Client: The target is a B30.2/SPRY domain-containing protein from Coregonus.

Target sequence: MESVPKDRKKIRCKKSKVADVSTAPYVISEDKFNCGQIYWEVKVRDDNILKKEKQSWYVGVATYEATQSRAVVPLTPENGFWVFTYEKGKGYYVPDDPQMPVSGNGSPFIFFHLPESGEKILTTLGVFLDCDRQMLSFYNAESKAHLYSFFNVVSSKGFFAVFSPGLRDTSPLTIK

Starting binder: GLPVVAEFELEIEDDDGNIYTEDIVVRRDEDDDDVYDVTIRRRINGNPVDVVTVRARRRRRGRLLFVVLRFPRRR

Co-folded model of the target and the binder:
Amino acid sequence: MESVPKDRKKIRCKKSKVADVSTAPYVISEDKFNCGQIYWEVKVRDDNILKKEKQSWYVGVATYEATQSRAVVPLTPENGFWVFTYEKGKGYYVPDDPQMPVSGNGSPFIFFHLPESGEKILTTLGVFLDCDRQMLSFYNAESKAHLYSFFNVVSSKGFFAVFSPGLRDTSPLTIK
Amino acid sequence: GLPVVAEFELEIEDDDGNIYTEDIVVRRDEDDDDVYDVTIRRRINGNPVDVVTVRARRRRRGRLLFVVLRFPRRR
Repeated sequence: MESVPKDRKKIRCKKSKVADVSTAPYVISEDKFNCGQIYWEVKVRDDNILKKEKQSWYVGVATYEATQSRAVVPLTPENGFWVFTYEKGKGYYVPDDPQMPVSGNGSPFIFFHLPESGEKILTTLGVFLDCDRQMLSFYNAESKAHLYSFFNVVSSKGFFAVFSPGLRDTSPLTIK
Repeated sequence: GLPVVAEFELEIEDDDGNIYTEDIVVRRDEDDDDVYDVTIRRRINGNPVDVVTVRARRRRRGRLLFVVLRFPRRR
């Protein structure tokens, strides 16, 4: 194993050609989190109007086992993933209860209405993992508004942070 | 050759300006629609450092299907 960089700031998709838009790769953190409270921030929107707007991304956590698996599975809590997703045209969303109906070829999701302009527009996503309370929470880091919390977030071998810049554009996610 | 169903290139830039690249090619198995070969070629500042091919089986339809292991450090 060659050296893995210890400190990473920007993640982007440089090039993509996909026959099915249901596939997007992700990057995981170097550190594994086993206990306590961990907080990080991800810049998901650039304030510079001249920069290309991001069209999609997701951010969250995954269990150790989920990241080591060679199975191709939906990124849902049942499979060891807890992610907050953005797609232009659809909005912001998370996976819903697995007992909800599946429409067409997708999984059921909970969609959010977030401010579309002004100082409360989401530009930096705050992510708070509380291993002791088994919760993963998402915030607008600038306004401090709570966006969503997953409950029953458990892993016997710990978690990695998960980041995907999406495949629909080349603008980066910036990890702070 | 096996049909290619996805190609993508991920880039990670660190604080020192180093560029880490993963070129990912996904090929579907010729005889089994649920099996994929995923080849990941890693480069650092343009220089090849690793090639990994993994075989993956789709267990059910989902939005996000592939594991790409890069290790950004959070500070």

Consultant: All structures and binding outcomes here are computer predictions, not measurements.

Client: Is it correct to say that the variant with D14H, D15E, R57S and R74I outperforms the starting binder?

Consultant: No, it is predicted to underperform, so the start remains our template. The binder's His14 hydrogen-bonds to target Glu30, and Glu15 forms a salt bridge with target Lys9 where Asp15 sat near the like-charged target Asp7. Binder position 57 keeps its backbone bond, while Ile74 finds no steady partner. These mostly favorable contacts don't explain the decline.

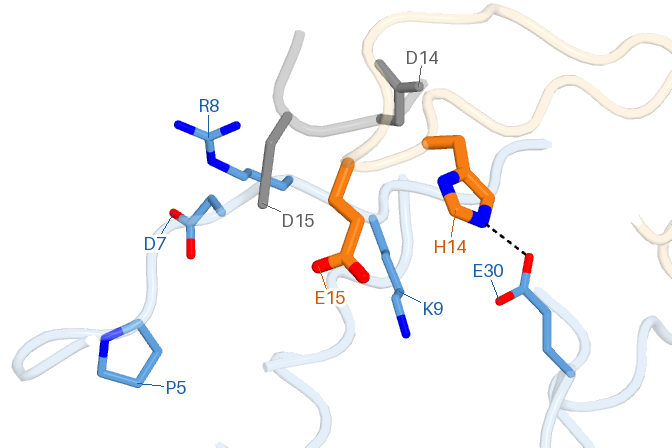
D15E and D14H near target Asp7, Arg8, Lys9 and Glu30, with old side chains gray, new ones orange and target residues blue. The close-ups each come from a single predicted structure, whose polar contacts are dashed; the text goes by what most predictions agree on, which may be fewer bonds.

Client: Is binding lost with F8H, A56L, L65H and F71L together?

Consultant: No, the prediction is a gain, and this becomes the template. The binder's Leu71 nestles among target Ile11, Val27, Phe163 and Ile175, which Phe71 didn't reach. Leu56 meets target Arg70 and Val72 more fully than alanine did. His8 adds hydrogen bonds to target Ser16 and Thr23, and His65 to target Tyr58. Better burial and new polar bonds may both help, but no mutation can be credited alone.

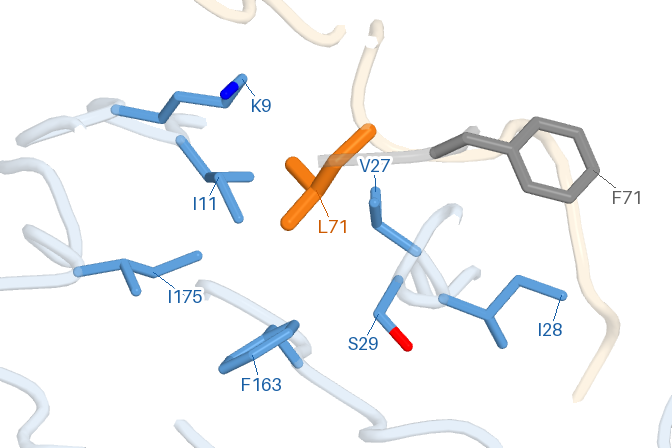
F71L among target Lys9, Ile11, Val27, Ile28, Ser29, Phe163 and Ile175.

Client: How does L10A affect the thermodynamic favorability of binding?

Consultant: It goes down sharply in the model. Leu10, on the binder's first strand, rests against target Cys13 and Pro25, whereas alanine only grazes target Arg12. Shortening the side chain probably leaves that hydrophobic patch unfilled.

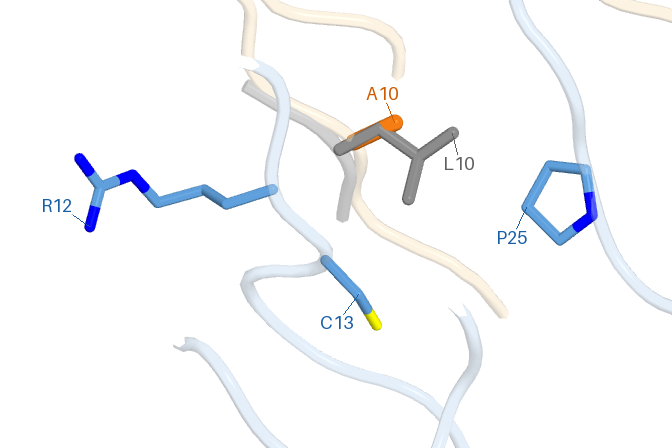
L10A beside target Arg12, Cys13 and Pro25.

Client: Does P72R confer improved recognition of the target?

Consultant: No, predicted recognition is about the same, so proline stays. Either residue in this binder loop hydrogen-bonds to target Lys9 through its backbone. Arginine gives up proline's snug contact with that lysine, apparently at little cost.

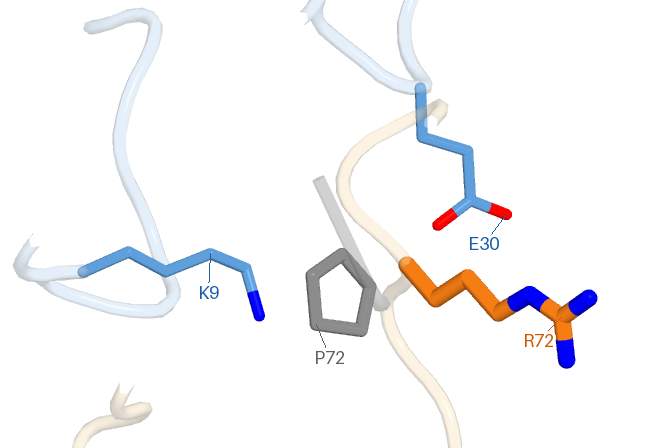
P72R near target Lys9 and Glu30.

Client: Which direction does binding move with H65R?

Consultant: Downward, by prediction. On the binder's fifth strand, arginine still touches target Tyr58 and Leu75 and reaches Tyr26, but loses histidine's hydrogen bond to Tyr58 and its contact with Ala24. A long, charged side chain may suit this largely nonpolar site less well than a compact ring.

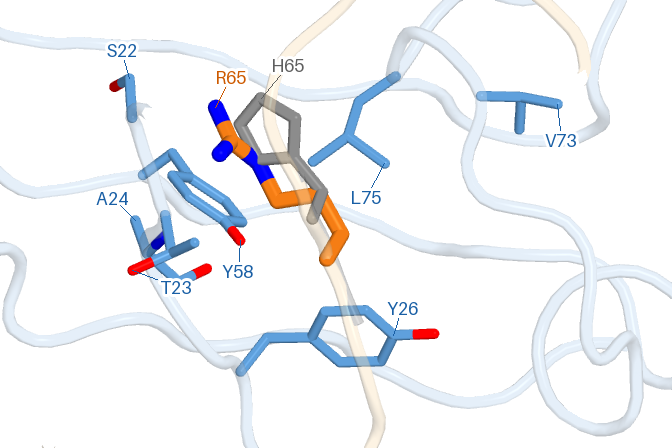
H65R amid target Ala24, Tyr26, Tyr58 and Leu75.

Client: I'm tempted to drop L69D from the panel. Would that mean missing a better binder?

Consultant: Yes, keep it: it is predicted to bind far better and becomes the template. The contacts don't explain why, since leucine and aspartate make the same backbone hydrogen bond with target Ile28. Aspartate might favor the shape of this binder loop or ease its heavy positive charge, but that is conjecture.

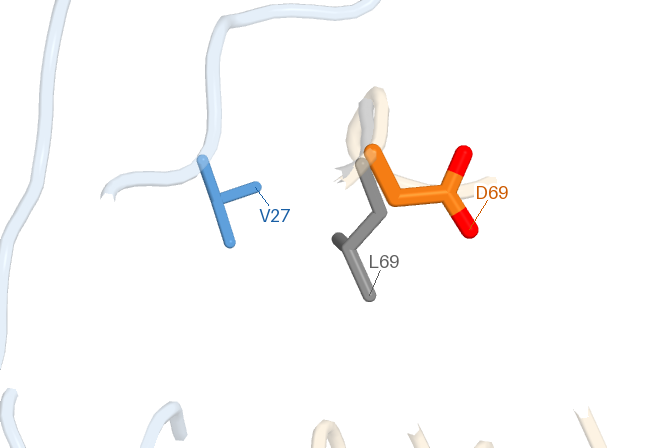
L69D near target Val27.

Client: Would it be correct to say that G62A outperforms the template?

Consultant: Yes, it does in the prediction, and we carry it forward. Glycine in this binder loop only skims target Ser22, while alanine's methyl group tucks against target Val72, Val73 and Pro74, probably filling a small gap. The binder's His65 also trades target Tyr58 for Tyr26 and Val72.

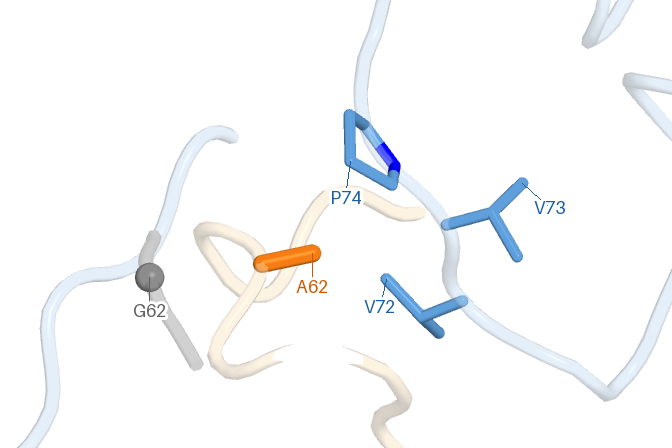
G62A beside target Val72, Val73 and Pro74.

Client: Do we lose binding with L56R, A62L, F66Y and P72R?

Consultant: Yes, predicted binding declines steeply. The binder's Arg56 adds hydrogen bonds to the target backbone at Ser69 and Arg70, and Tyr66 adds contact with target Thr23. But Leu62 loses target Val72 and Val73, Arg72 hardly reaches target Lys9, and binder residues 57 and 59 lose backbone bonds to target Arg70 and Val72. That stretch seems dislodged, though the blame can't be assigned from this variant.

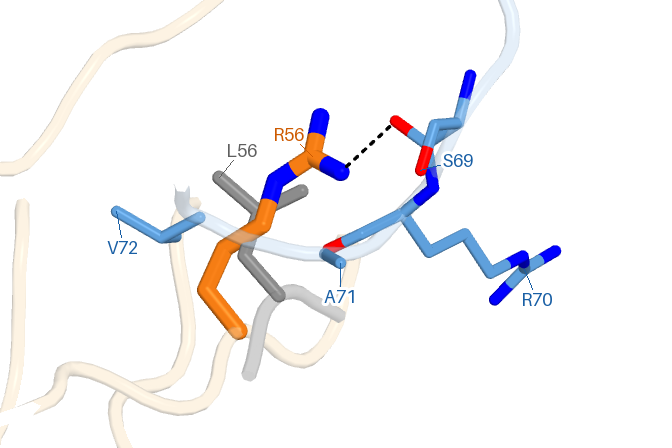
L56R beside target Ser69, Arg70, Ala71 and Val72.

Client: What does E13N do to the favorability of binding?

Consultant: It is essentially unaffected in the model, so glutamate stays. Both residues pair with target Lys10 through the backbone, which suggests that the binder's side-chain charge matters little here.

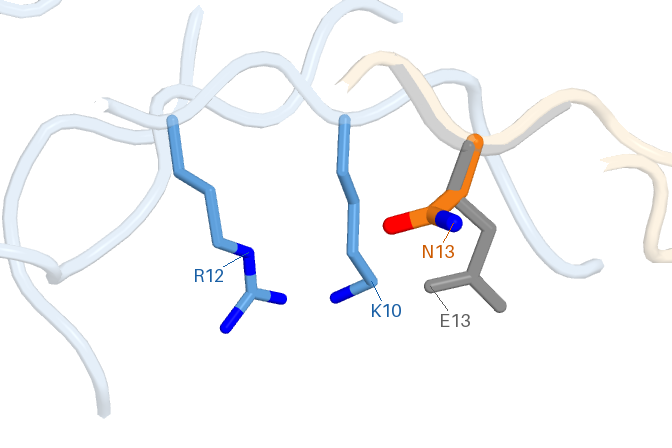
E13N near target Lys10 and Arg12.

Client: Does Y36L improve recognition?

Consultant: No, predicted recognition is much worse. Tyr36, on the binder's third strand, leans on target Val21, which leucine scarcely reaches. The binder's Arg59 also loses its hold on target Val72 and Val73, so the aromatic ring may support the wider fit.

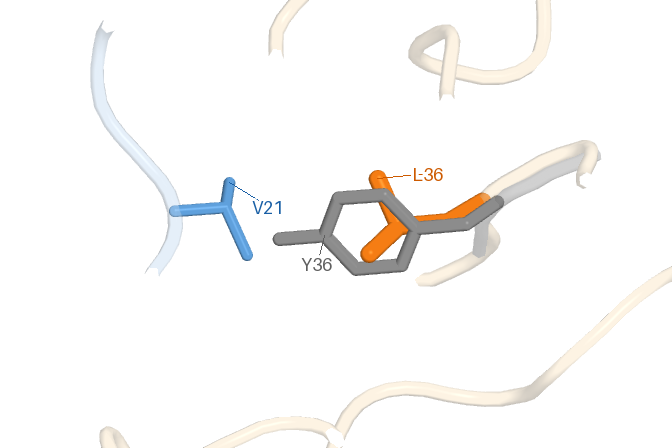
Y36L beside target Val21.

Client: Which way does binding go with P72D?

Consultant: Downward, the model says. Aspartate hydrogen-bonds to target Lys9 through its backbone but lies against target Glu30, and the binder's Arg74 loses its salt bridge to target Asp7. Since arginine was tolerated here, the likelier problem is placing one acid beside another, rather than losing proline.

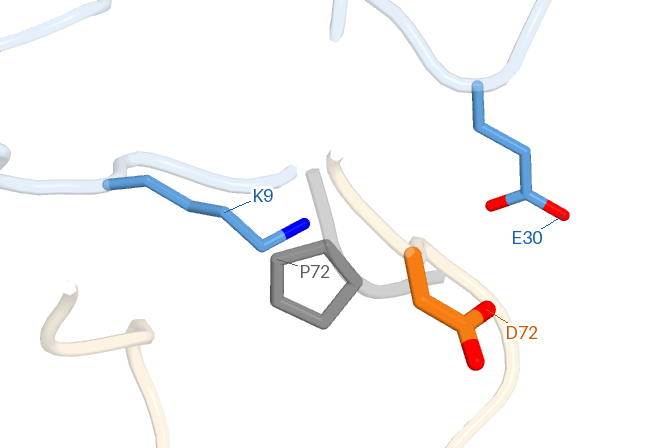
P72D near target Lys9 and Glu30.

Client: If I skip the variant with R55E, A62E, V67L and P72V, do I miss a better binder?

Consultant: No, drop it; binding is expected to decline. The binder's Leu67 adds target Val27 to its neighbors, and position 55 remains peripheral. However, Glu62 loses target Val72 and Val73, and the binder's Val72 lacks proline's contact with target Lys9. A charge in the small nonpolar site at binder position 62 is one plausible cause, though it isn't isolated.

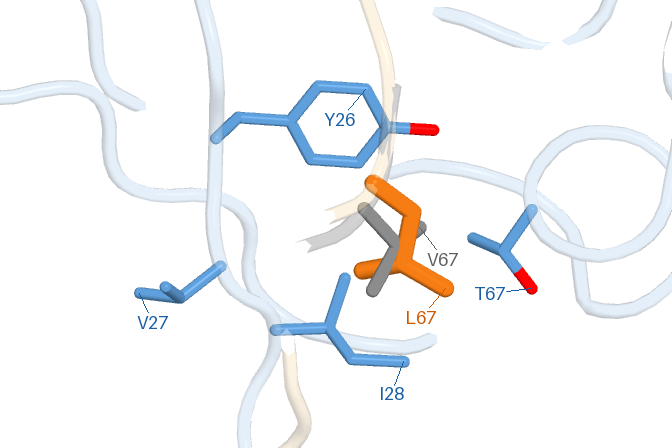
V67L against target Tyr26, Val27, Ile28 and Thr67.

Client: Is it correct that E9W, R57E, R63F and R70V together beat the template?

Consultant: No, they are predicted to underperform it by a wide margin. Binder positions 9 and 57 keep their backbone pairing, with Trp9 lying along target Lys15 and Lys17. Phe63 forfeits arginine's salt bridge to target Glu87 and hydrogen bond to Ser22, while Val70 loses target Phe160 and a bond to the Glu30 backbone. Losing those long, polar side chains may contribute.

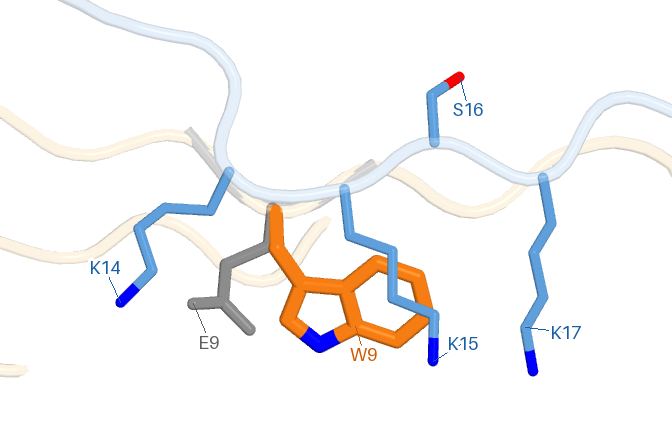
E9W along target Lys14, Lys15, Ser16 and Lys17.

Client: Is binding lost with H65L, F66Y, D69R and L71F?

Consultant: Yes, the predicted loss is large. The binder's Leu65 retains only target Leu75, Tyr66 and Arg69 lose the backbone bonds to target Tyr26 and Ile28, and Phe71 is out of the hydrophobic pocket that leucine filled. This edge of the binder appears to peel away, with no single mutation clearly responsible.

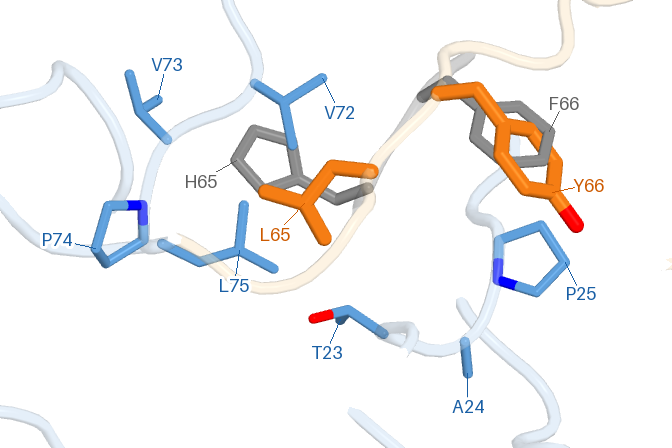
H65L and F66Y near target Thr23, Ala24, Pro25, Val72 and Leu75.

Client: How do V5M, R55Q, R57E and L64Y together affect the thermodynamics of binding?

Consultant: Computed favorability falls steeply. The binder's Leu64 fits among target Val21, Thr23 and Val72 and makes backbone bonds to Ser22 and Ala24; tyrosine loses all of this and merely brushes target Phe109. Met5 shifts from target Val21 to Asp20, while binder positions 55 and 57 change little. Tyrosine may be too bulky, though it isn't tried alone.

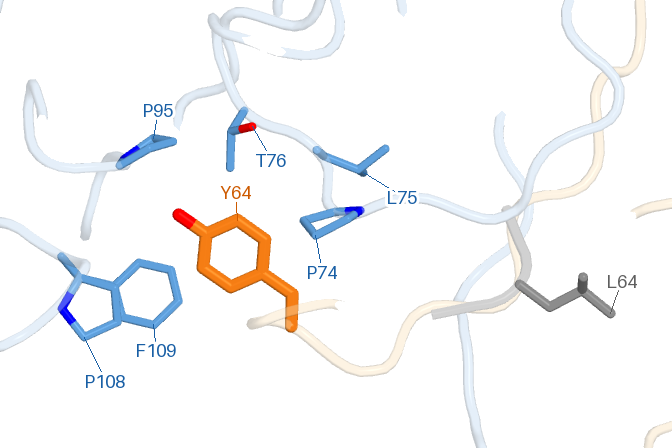
L64Y, with the old binder laid onto the new pose, near target Pro74, Leu75, Pro108 and Phe109.

Client: Does A62L alone confer better recognition?

Consultant: No, recognition worsens greatly in the prediction. Leucine keeps target Pro74 but loses Val72 and Val73, and the binder's His65 also parts from target Val72. With alanine beating both glycine and leucine, the site seems to have room for little more than a methyl group.

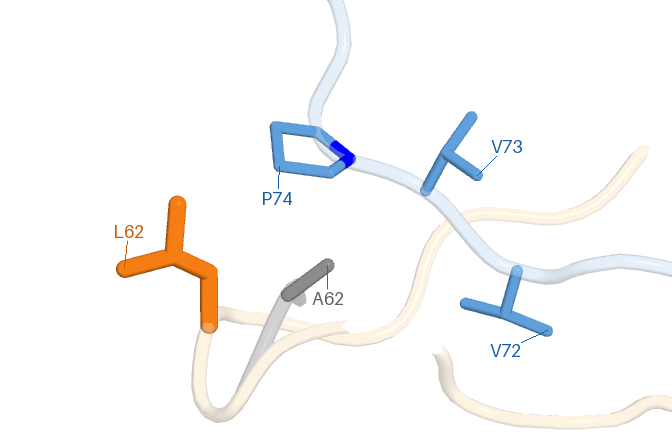
A62L beside target Val72, Val73 and Pro74.

Client: Where does binding move with H65Q?

Consultant: It is predicted to move down. Glutamine preserves the hydrogen bond to the backbone of target Val73 and most of histidine's neighbors, but loses target Phe81. As arginine also fell short, the ring's shape probably matters beyond its hydrogen bonding.

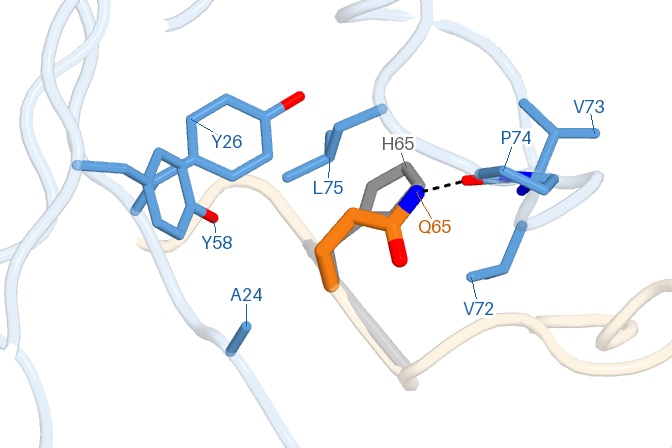
H65Q amid target Ala24, Tyr26, Val72, Val73 and Leu75.

Client: Would leaving out L56E mean missing a better binder?

Consultant: No, its predicted binding is far weaker. On the binder's fourth strand, glutamate still touches target Arg70 but forms no salt bridge, and it loses target Val72. Leucine's nonpolar contact appears more useful than an opposite charge.

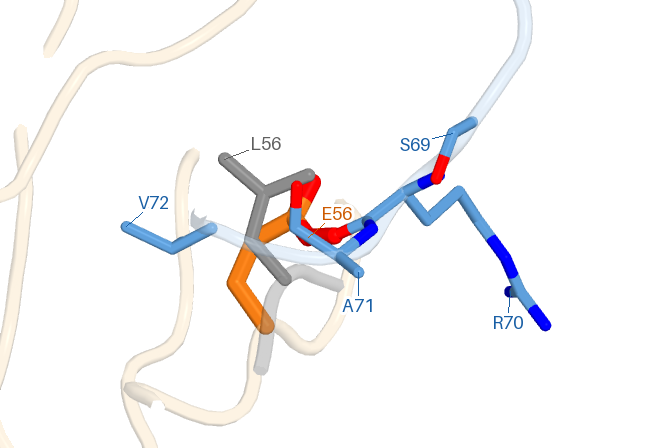
L56E beside target Ser69, Arg70, Ala71 and Val72.

Client: Which design comes out best overall?

Consultant: The one carrying F8H, A56L, G62A, L65H, L69D and F71L. It is predicted to bind far better than the start, with a confidently modelled interface.

Its sequence: GLPVVAEHELEIEDDDGNIYTEDIVVRRDEDDDDVYDVTIRRRINGNPVDVVTVRLRRRRRARLHFVVDRLPRRR

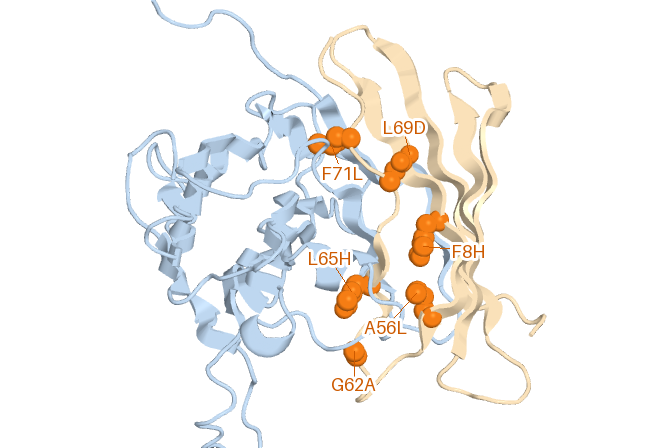
The final complex, with the target pale blue, the binder pale orange and side chains that differ from the start as orange spheres.

Client: So what does this target want from a binder?

Consultant: The predictions favor extended backbone pairing: the binder's first strand along target Lys10 to Ala19, binder residues 64 to 71 along target Ser22 to Ile28, and binder residues 57 and 59 against target Arg70 and Val72.

Around that framework, they favor well-sized nonpolar side chains on the binder: Leu10 over target Cys13 and Pro25, Tyr36 on Val21, Leu56 against Arg70 and Val72, and little Ala62 beside Val72 to Pro74. Binder position 65 prefers histidine to arginine or glutamine, and Asp69 is strongly favored for reasons the contacts leave open. The binder's His8, Arg63, Leu64, Arg70 and Leu71 also look well placed, though they are only changed in groups.

Binder positions 13 and 72 allow some freedom. The predictions advise against shrinking 10 or 36, enlarging 62 beyond alanine, or putting an acid at 56 or 72.